The target is a bacterial DUF3850 domain-containing protein: MIHALKTEPAYFEASAAGIKGFEVRKNDRPYSPGDYVALNEWNGERYTGKCTLHKIVYILSDPEYCKEGYIILGLEPCAIRTRGEMQEPIPCNRGVPVYER

The starting antibody Fv, with its heavy chain (HC) and light chain (LC) each numbered sequentially: VH: DVQLQESGPSLVKPSQTLSLTCSVTGDSIENNHWSWIRKFPGNRLEYMGFVGNKGVNNYNPSLKSRISITRDTSKNQYYLDLNSVTTEDTATYYCANSRLDYWGQGTLVTVSA VL: DIVLTQSPATLSVTPGNSVSLSCRASQSVLFQLHWYQQKSHESPRLLIKYISQSASGIPSRFSGSGSGTDFTLSINSVETEDFGMYFCQQDPDSHPTFGGGTKLEIK

Predicted starting complex, target first:
Amino acid sequence: MIHALKTEPAYFEASAAGIKGFEVRKNDRPYSPGDYVALNEWNGERYTGKCTLHKIVYILSDPEYCKEGYIILGLEPCAIRTRGEMQEPIPCNRGVPVYER
Amino acid sequence: DVQLQESGPSLVKPSQTLSLTCSVTGDSIENNHWSWIRKFPGNRLEYMGFVGNKGVNNYNPSLKSRISITRDTSKNQYYLDLNSVTTEDTATYYCANSRLDYWGQGTLVTVSA
Amino acid sequence: DIVLTQSPATLSVTPGNSVSLSCRASQSVLFQLHWYQQKSHESPRLLIKYISQSASGIPSRFSGSGSGTDFTLSINSVETEDFGMYFCQQDPDSHPTFGGGTKLEIK
């Protein structure tokens, strides 16, 4: 299952650069380990068209560490398919294609 | 294969609570999130909500004051309770997994005096 | 709520002909647009997920396209078993919504 999330530009850039490996979100979706998250850059008004894909590898939901109704998703970046080399990408907003590189 | 089956009364009086059971076979309900959907006369589908791991749930805001979705992992069942029903709650009720790719057969519930 | 508007409400077709069904969203649903088939006295069946990806076991005559707010389900060479209701569904928000459906019937 793919979960599409709005992401502020600064957090989006940190995730795209590989610096931010997690998301703090309301537990309002059926998140499961092995699902995917498509982070869509959102400027407060519209989607910019930038998107990155991540796999959920861990979910922290312990109430001692998370506010009620919140979870932390541990994320692993997905590789974009390059011709014959890579994992296939997951669809993103505005039809970001399977990249052939 | 995962199979889901709805059960419960086919007729409920206004102001009462509509209570349905979904029996799941072929998977343990503790490992997934499970949904209820209803189809009104006239073919309008409405997503009602889900229950999942550790009893986490999320409900359609239009129903949130009247709905409860719960589970019993020992019976491999999950439940819908819809309080204070009116004739507008007459629909075919479906249970489904949260990916909405496995559905029960549906059960028609009529709300009538 | 995101409103999905399907058109036409009813589509009459002779088997062997091709058809296109429209789904329009009130705001962007990204790639989170799915299509279901429901025949009489049956449960909904997932046909297409994420705009254009076929669900398991779905015949290749079914295909999806579109982006953002405008989406199309195409059925090439309609077969007699294809008659019934077709729904689009979105889920980028915390709760899914469905379109009003298109009835595909024999001409």
């Amino acid at each position: 299952m793919i979960h599409a999330l709005k992401t502020e530009p600064a957090y989006f850039e940190a995730s795209a650069a590989g610096i931010k490996g997690f998301e703090v979100r309301k537990n309002d979706r059926p998140y499961s380990p092995g699902d995917y998250v498509a982070l869509n850059e959102w400027n407060g008004e519209r989607y910019t068209g930038k998107c990155t894909l991540h796999k959920i590898v861990y979910i922290l939901s312990d109430p001692e560490y998370c506010k009620e109704g919140y979870i932390i998703l541990g994320l692993e970046p997905c590789a974009i398919r390059t011709r014959g080399e890579m994992q296939e990408p997951i669809p993103c907003n505005r039809g970001v294609p399977v990249y052939e590189r | 294969d995962v199979q889901l089956q709805e059960s419960g009364p086919s007729l409920v009086k206004p102001s009462q609570t509509l209570s349905l059971t979904c029996s799941v076979t072929g998977d343990s309900i503790e490992n997934n999130h499970w949904s209820w959907i209803r189809k009104f006369p006239g073919n309008r589908l409405e997503y009602m909500g889900f229950v999942g791991n550790k009893g986490v749930n999320n409900y359609n805001p239009s129903l949130k004051s009247r709905i409860s979705i719960t589970r019993d992992t020992s019976k491999n069942q999950y439940y819908l309770d819809l309080n204070s029903v009116t004739t507008e709650d007459t629909a075919t009720y479906y249970c489904a997994n949260s990916r909405l790719d496995y559905w029960g057969q549906g059960t028609l519930v009529t709300v009538s005096a | 709520d995101i409103v999905l508007t399907q058109s036409p409400a009813t589509l009459s077709v002779t088997p062997g002909n091709s058809v296109s069904l429209s789904c329009r969203a009130s705001q962007s649903v990204l790639f989170q647009l799915h299509w279901y088939q429901q025949k009489s006295h049956e449960s909904p069946r997932l046909l297409i997920k994420y705009i254009s990806q076929s669900a398991s076991g779905i015949p290749s005559r079914f295909s999806g396209s579109g982006s953002g707010t405008d989406f199309t389900l195409s059925i090439n060479s309609v077969e007699t078993e294809d008659f019934g209701m077709y729904f689009c569904q979105q889920d980028p928000d915390s709760h899914p919504t469905f379109g009003g459906g298109t009835k595909l019937e024999i001409k």

All structures and shifts in binding described here come from computation, not experiment.

## Mutant 1: HC V56A

HC V56, in CDR-H2, rests against target N27. The V56A variant is a keeper, predicted to bind the target better, and becomes the parent sequence.

Alanine only grazes N27, but its neighbors engage. The backbones of HC K54 and N57 now hydrogen-bond to target N27, and K54 also packs against target S61. The smaller side chain probably lets the loop settle closer.

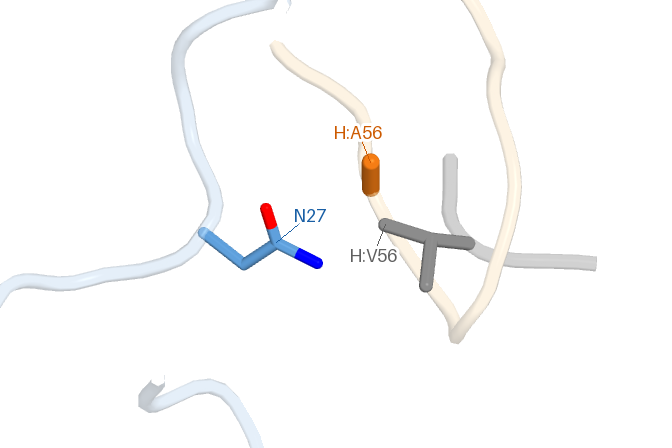
HC V56A beside target N27, with the old side chain in gray, the new one in orange and the target in blue. These views use one predicted model apiece and draw its polar contacts as dashes; the text goes by what most predictions agree on, which may be fewer bonds.

## Mutant 2: HC S98M

HC S98, in CDR-H3, sits against target P30. Introduce S98M and what you get is a steep decline in predicted binding.

The mutant cannot be placed reliably on the target, so its contacts are unknown. Methionine may simply be too long for the space serine occupies.

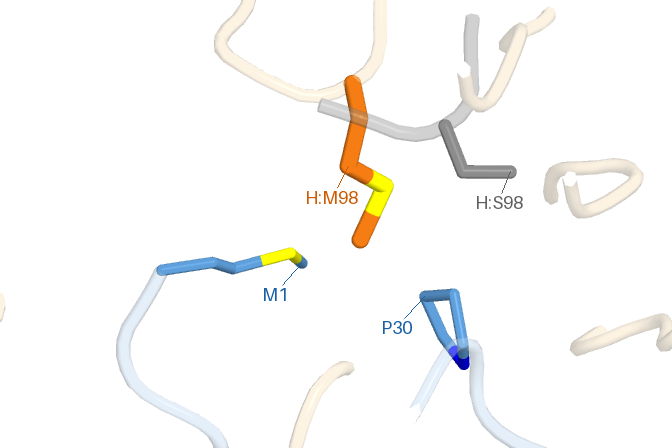
HC S98M with target M1 and P30.

## Mutant 3: HC K54R

HC K54 touches target S61 and hydrogen-bonds through its backbone to target N27. Swap in K54R and the binder is expected to bind much like the parent sequence, so lysine stays.

Arginine keeps those contacts and reaches target I59, while LC S52 loses a hydrogen bond to the backbone of target E85. A main-chain bond is available to either residue, which may explain the tie.

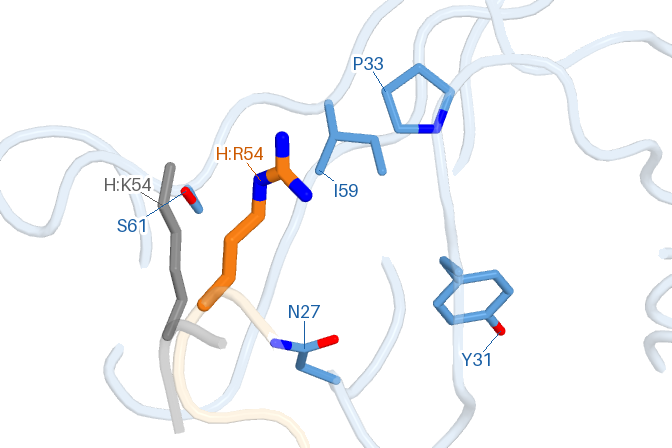
HC K54R with target N27, I59 and S61.

## Mutant 4: HC F50P

HC F50, in CDR-H2, lies across target D28, R29 and P30. Once F50P is introduced, the predicted binding becomes far weaker.

Proline makes no lasting contact, and the antibody shifts. New contacts appear, including LC I2 against target Y47, but HC K54 and N57 lose their hydrogen bonds to target N27. The aromatic ring likely seats this target loop, and proline may also distort the antibody's backbone.

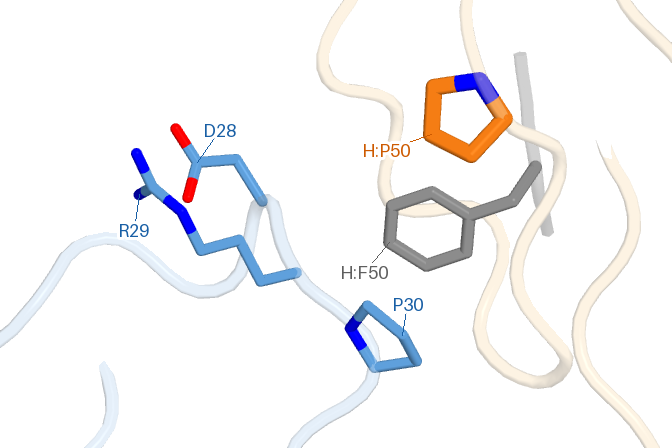
HC F50P with target D28, R29 and P30.

## Mutant 5: HC H33V

HC H33, in CDR-H1, also presses against target P30. The prediction for H33V places it far below the parent sequence.

No dependable model of the complex emerges. Plausibly, a short, branched valine cannot replace the flat, polar ring that histidine offers the target's proline.

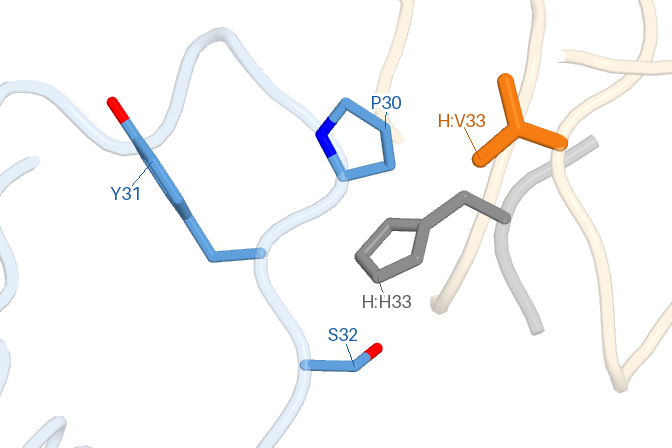
HC H33V with target P30, Y31 and S32.

## Mutant 6: LC Q32V

LC Q32, in CDR-L1, packs against target I2 and hydrogen-bonds to its backbone. The prediction flags Q32V as probably indistinguishable from the parent sequence, which keeps its glutamine.

Valine gives up the hydrogen bond but still touches I2. Nearby, LC L30 meets target C51, and target R101 trades its contact with LC F31 for a hydrogen bond to the LC S28 backbone. These gains and losses may roughly cancel.

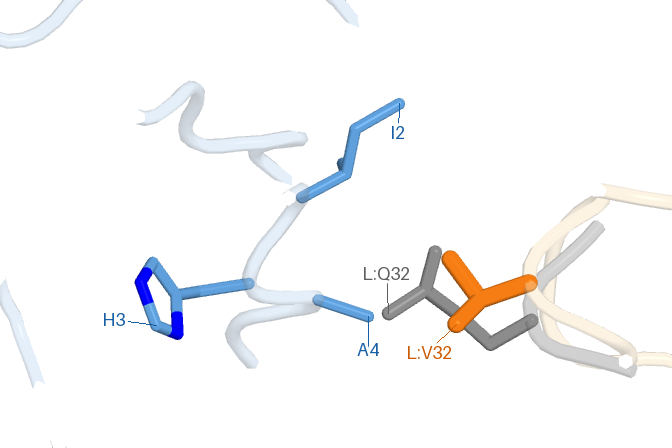
LC Q32V with target I2, H3 and A4.

## Mutant 7: HC R99N + LC Q53Y

HC R99 touches target M1 and forms a salt bridge with target D35, while LC Q53 hydrogen-bonds to the backbone of target Q87. The R99N + Q53Y variant brings no predicted gain or loss and is not carried forward.

Asparagine keeps the M1 contact without the salt bridge, and tyrosine only skims target E88 and P89. The lost polar bonds seem dispensable, perhaps because water competes for them, although one mutation could be masking the other.

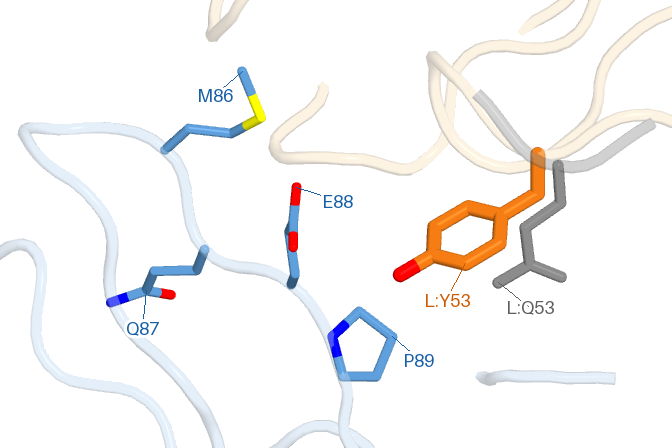
LC Q53Y with target M86, Q87, E88 and P89.

## Mutant 8: HC F50Y + LC D93S

HC F50 covers target D28 through P30. LC D93, in CDR-L3, forms a salt bridge with target K6 and uses its backbone to hydrogen-bond to target R29. Introduce F50Y + D93S and you get a large drop in computed binding.

The modeled arrangement is too uncertain to read contacts from. The added hydroxyl might crowd the target loop, or losing the aspartate might hurt, but this pair cannot separate the two effects.

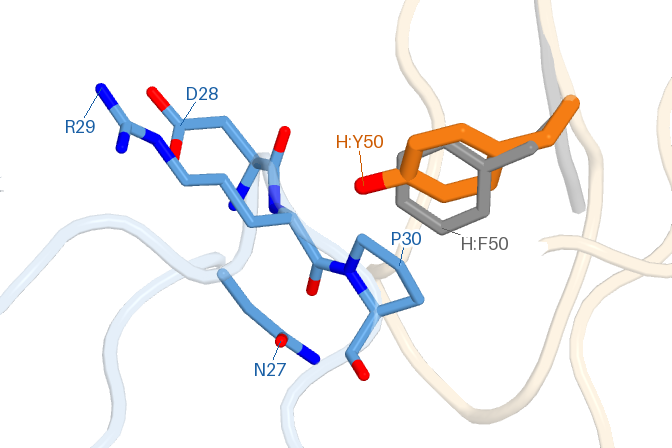
HC F50Y with target N27, D28, R29 and P30.

## Mutant 9: LC P92L

The backbone of LC P92, in CDR-L3, hydrogen-bonds to target R29. Swap in P92L and the antibody ends up a stronger predicted binder. The mutation joins HC V56A in the parent sequence.

Leucine keeps the same bond, while the salt bridge from LC D93 to target K6 and the hydrogen bond from LC S52 to target E85 disappear. The contacts do not explain the gain. One possibility is that removing proline's constraint lets the loop relax.

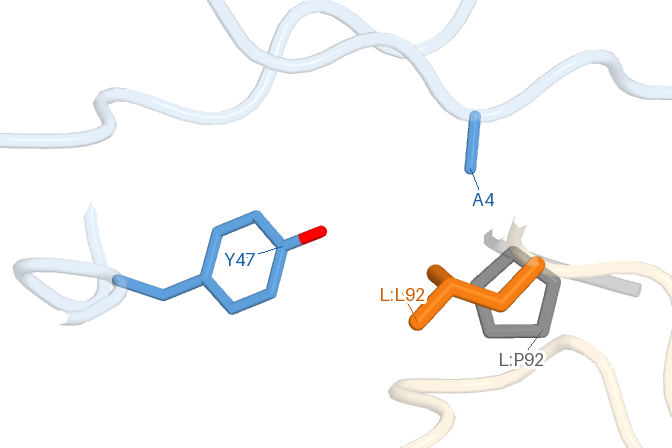
LC P92L with target A4 and Y47.

## Mutant 10: HC G55R

HC G55, in CDR-H2, makes only glancing contact with target N27. Once G55R is introduced, modeled binding becomes neither tighter nor weaker, and the parent sequence is unchanged.

Arginine also just brushes N27. Its long side chain probably points into solvent, where it costs little and adds little.

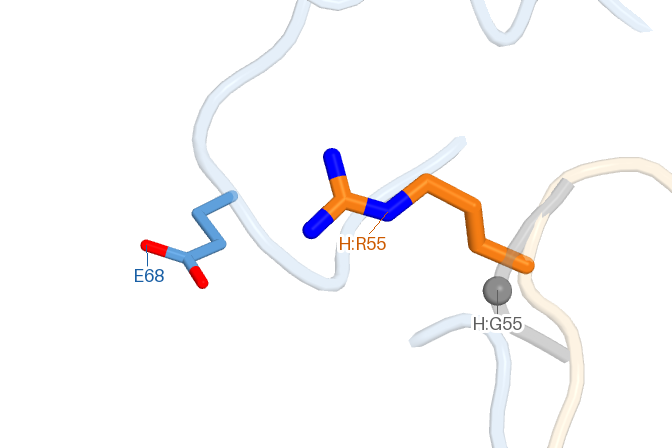
HC G55R with target E68.

## Mutant 11: LC Q32I + Y50K

LC Q32 and LC Y50 both hydrogen-bond to the backbone of target I2. The glutamine also touches target A4, and the tyrosine lies against I2 itself. Computation places Q32I + Y50K far below the parent sequence.

Isoleucine touches I2, but the hydrogen bonds are gone, and lysine scarcely reaches target Y36 and Q87. The antibody shifts, bringing LC F31 onto target L53, I80 and Q87 while LC L30 leaves target N40 and Y47. Since LC Q32V is tolerated, suspicion falls on Y50K or on losing the bonds together, though neither mutation is tested alone.

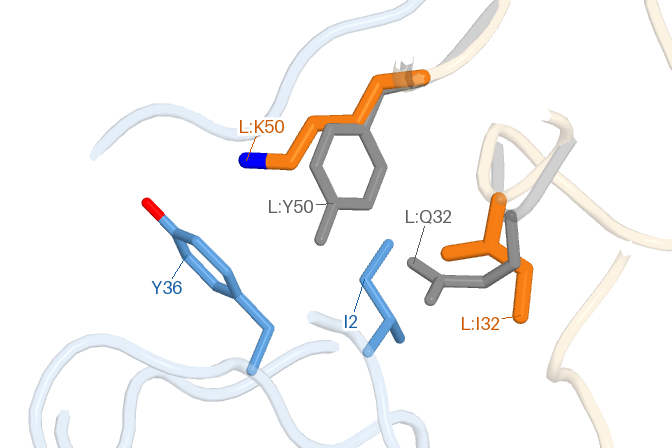
LC Q32I + Y50K with target I2 and Y36, the old binder overlaid on the new pose.

## Mutant 12: HC G55R + N58Y

HC G55 grazes target N27, while HC N58 packs against target D28 and hydrogen-bonds to its backbone. The prediction flags G55R + N58Y as probably tighter than the parent sequence, and both mutations are carried forward.

Tyrosine loses the hydrogen bond but stays against D28, which now meets LC S94 as well. Arginine only skims target N27 and P63. Because G55R alone changes little, N58Y likely drives the gain, perhaps through its broader packing surface, though the two could cooperate.

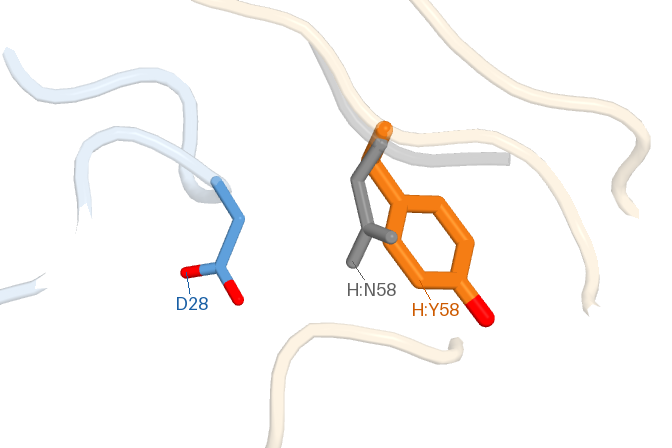
HC N58Y with target D28.

## Mutant 13: HC A56D

HC A56 lies just within reach of target N27. The A56D variant is one to drop, as it is predicted to bind the target worse.

Aspartate gains a hydrogen bond to N27, but HC K54 loses its hold on target N27 and S61, and HC H33 switches its hydrogen bond from target Y31 to S32. With alanine favored over both valine and aspartate, small size appears to matter more here than direct contact.

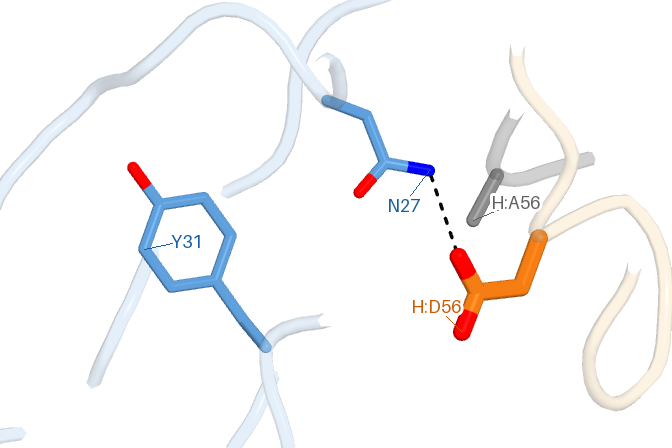
HC A56D with target N27 and Y31.

## Mutant 14: HC K54R + N57R

HC K54 and N57 both hydrogen-bond to target N27 through their backbones, and K54 also touches target S61. Introduce K54R + N57R and what you get is no real shift in predicted binding, so neither is kept.

The backbone bonds survive, and HC R54 adds contact with target I59. The loop's placement probably matters more than these particular side chains.

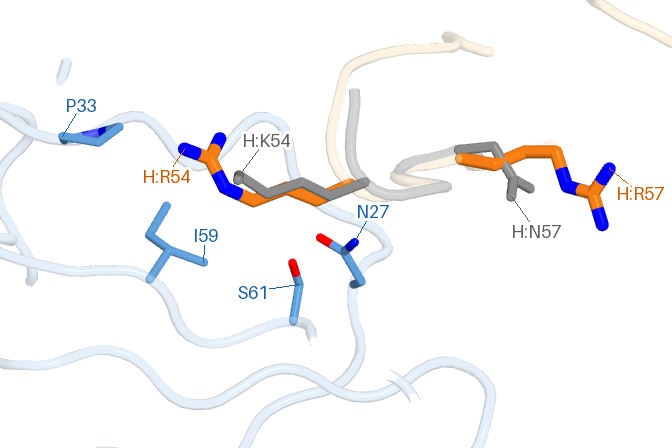
HC K54R + N57R with target N27, P33, I59 and S61.

## Mutant 15: HC K54R

K54R now returns alone on the updated parent sequence, where HC K54 still contacts target N27 and S61. Swap it in and the antibody ends up with about the same predicted binding, so lysine remains.

Arginine again preserves those contacts and adds target I59, while HC H33 loses its hydrogen bond to the backbone of target Y31. Reaching I59 seems to bring little net benefit in any background tried.

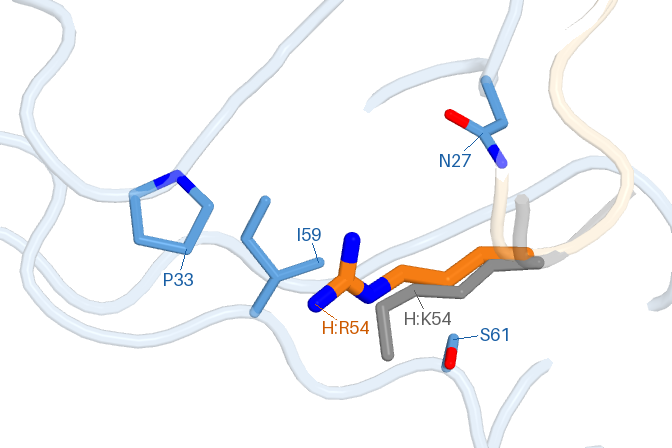
HC K54R with target N27, P33, I59 and S61.

## What the predictions favor

The best design carries HC G55R + V56A + N58Y and LC P92L. It is predicted to bind far better than the starting antibody, with a confidently modeled interface.

Its sequence is: VH: DVQLQESGPSLVKPSQTLSLTCSVTGDSIENNHWSWIRKFPGNRLEYMGFVGNKRANYYNPSLKSRISITRDTSKNQYYLDLNSVTTEDTATYYCANSRLDYWGQGTLVTVSA VL: DIVLTQSPATLSVTPGNSVSLSCRASQSVLFQLHWYQQKSHESPRLLIKYISQSASGIPSRFSGSGSGTDFTLSINSVETEDFGMYFCQQDLDSHPTFGGGTKLEIK

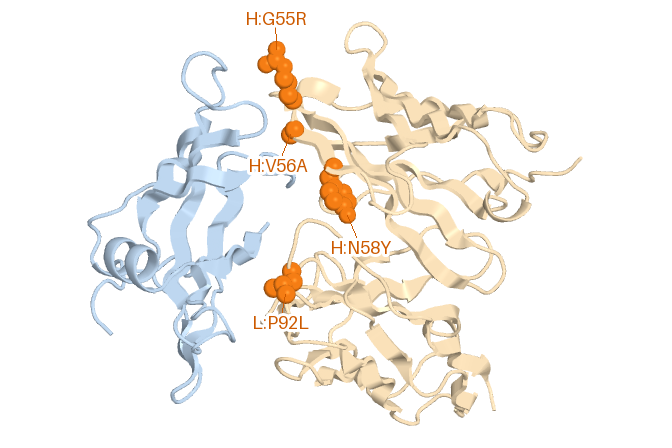
The final complex, with the target in pale blue, the binder in pale orange and the side chains that differ from the start as orange spheres.

The predictions favor a close fit around the target loop from N27 to Y31. That means ring side chains at HC H33 and F50 and a small one at HC S98, all against target P30. Alanine at HC 56 appears to let the backbones of HC 54 and 57 reach target N27, and tyrosine at HC 58 seems to suit target D28. HC 54, 55 and 57 accept arginine without a clear benefit of its own.

On the light chain, the favored design holds the backbone of target I2 with LC Y50 and Q32, although valine is tolerated at 32. Leucine is preferred to proline at LC 92, whose backbone bonds to target R29.

The changes to avoid are methionine at HC 98, removing the rings at HC 33 or 50, and valine or aspartate at HC 56. The pairs HC F50Y + LC D93S and LC Q32I + Y50K are also strongly disfavored. Overall, predicted binding to this target seems to depend more on shape and backbone placement than on any single side-chain hydrogen bond or salt bridge.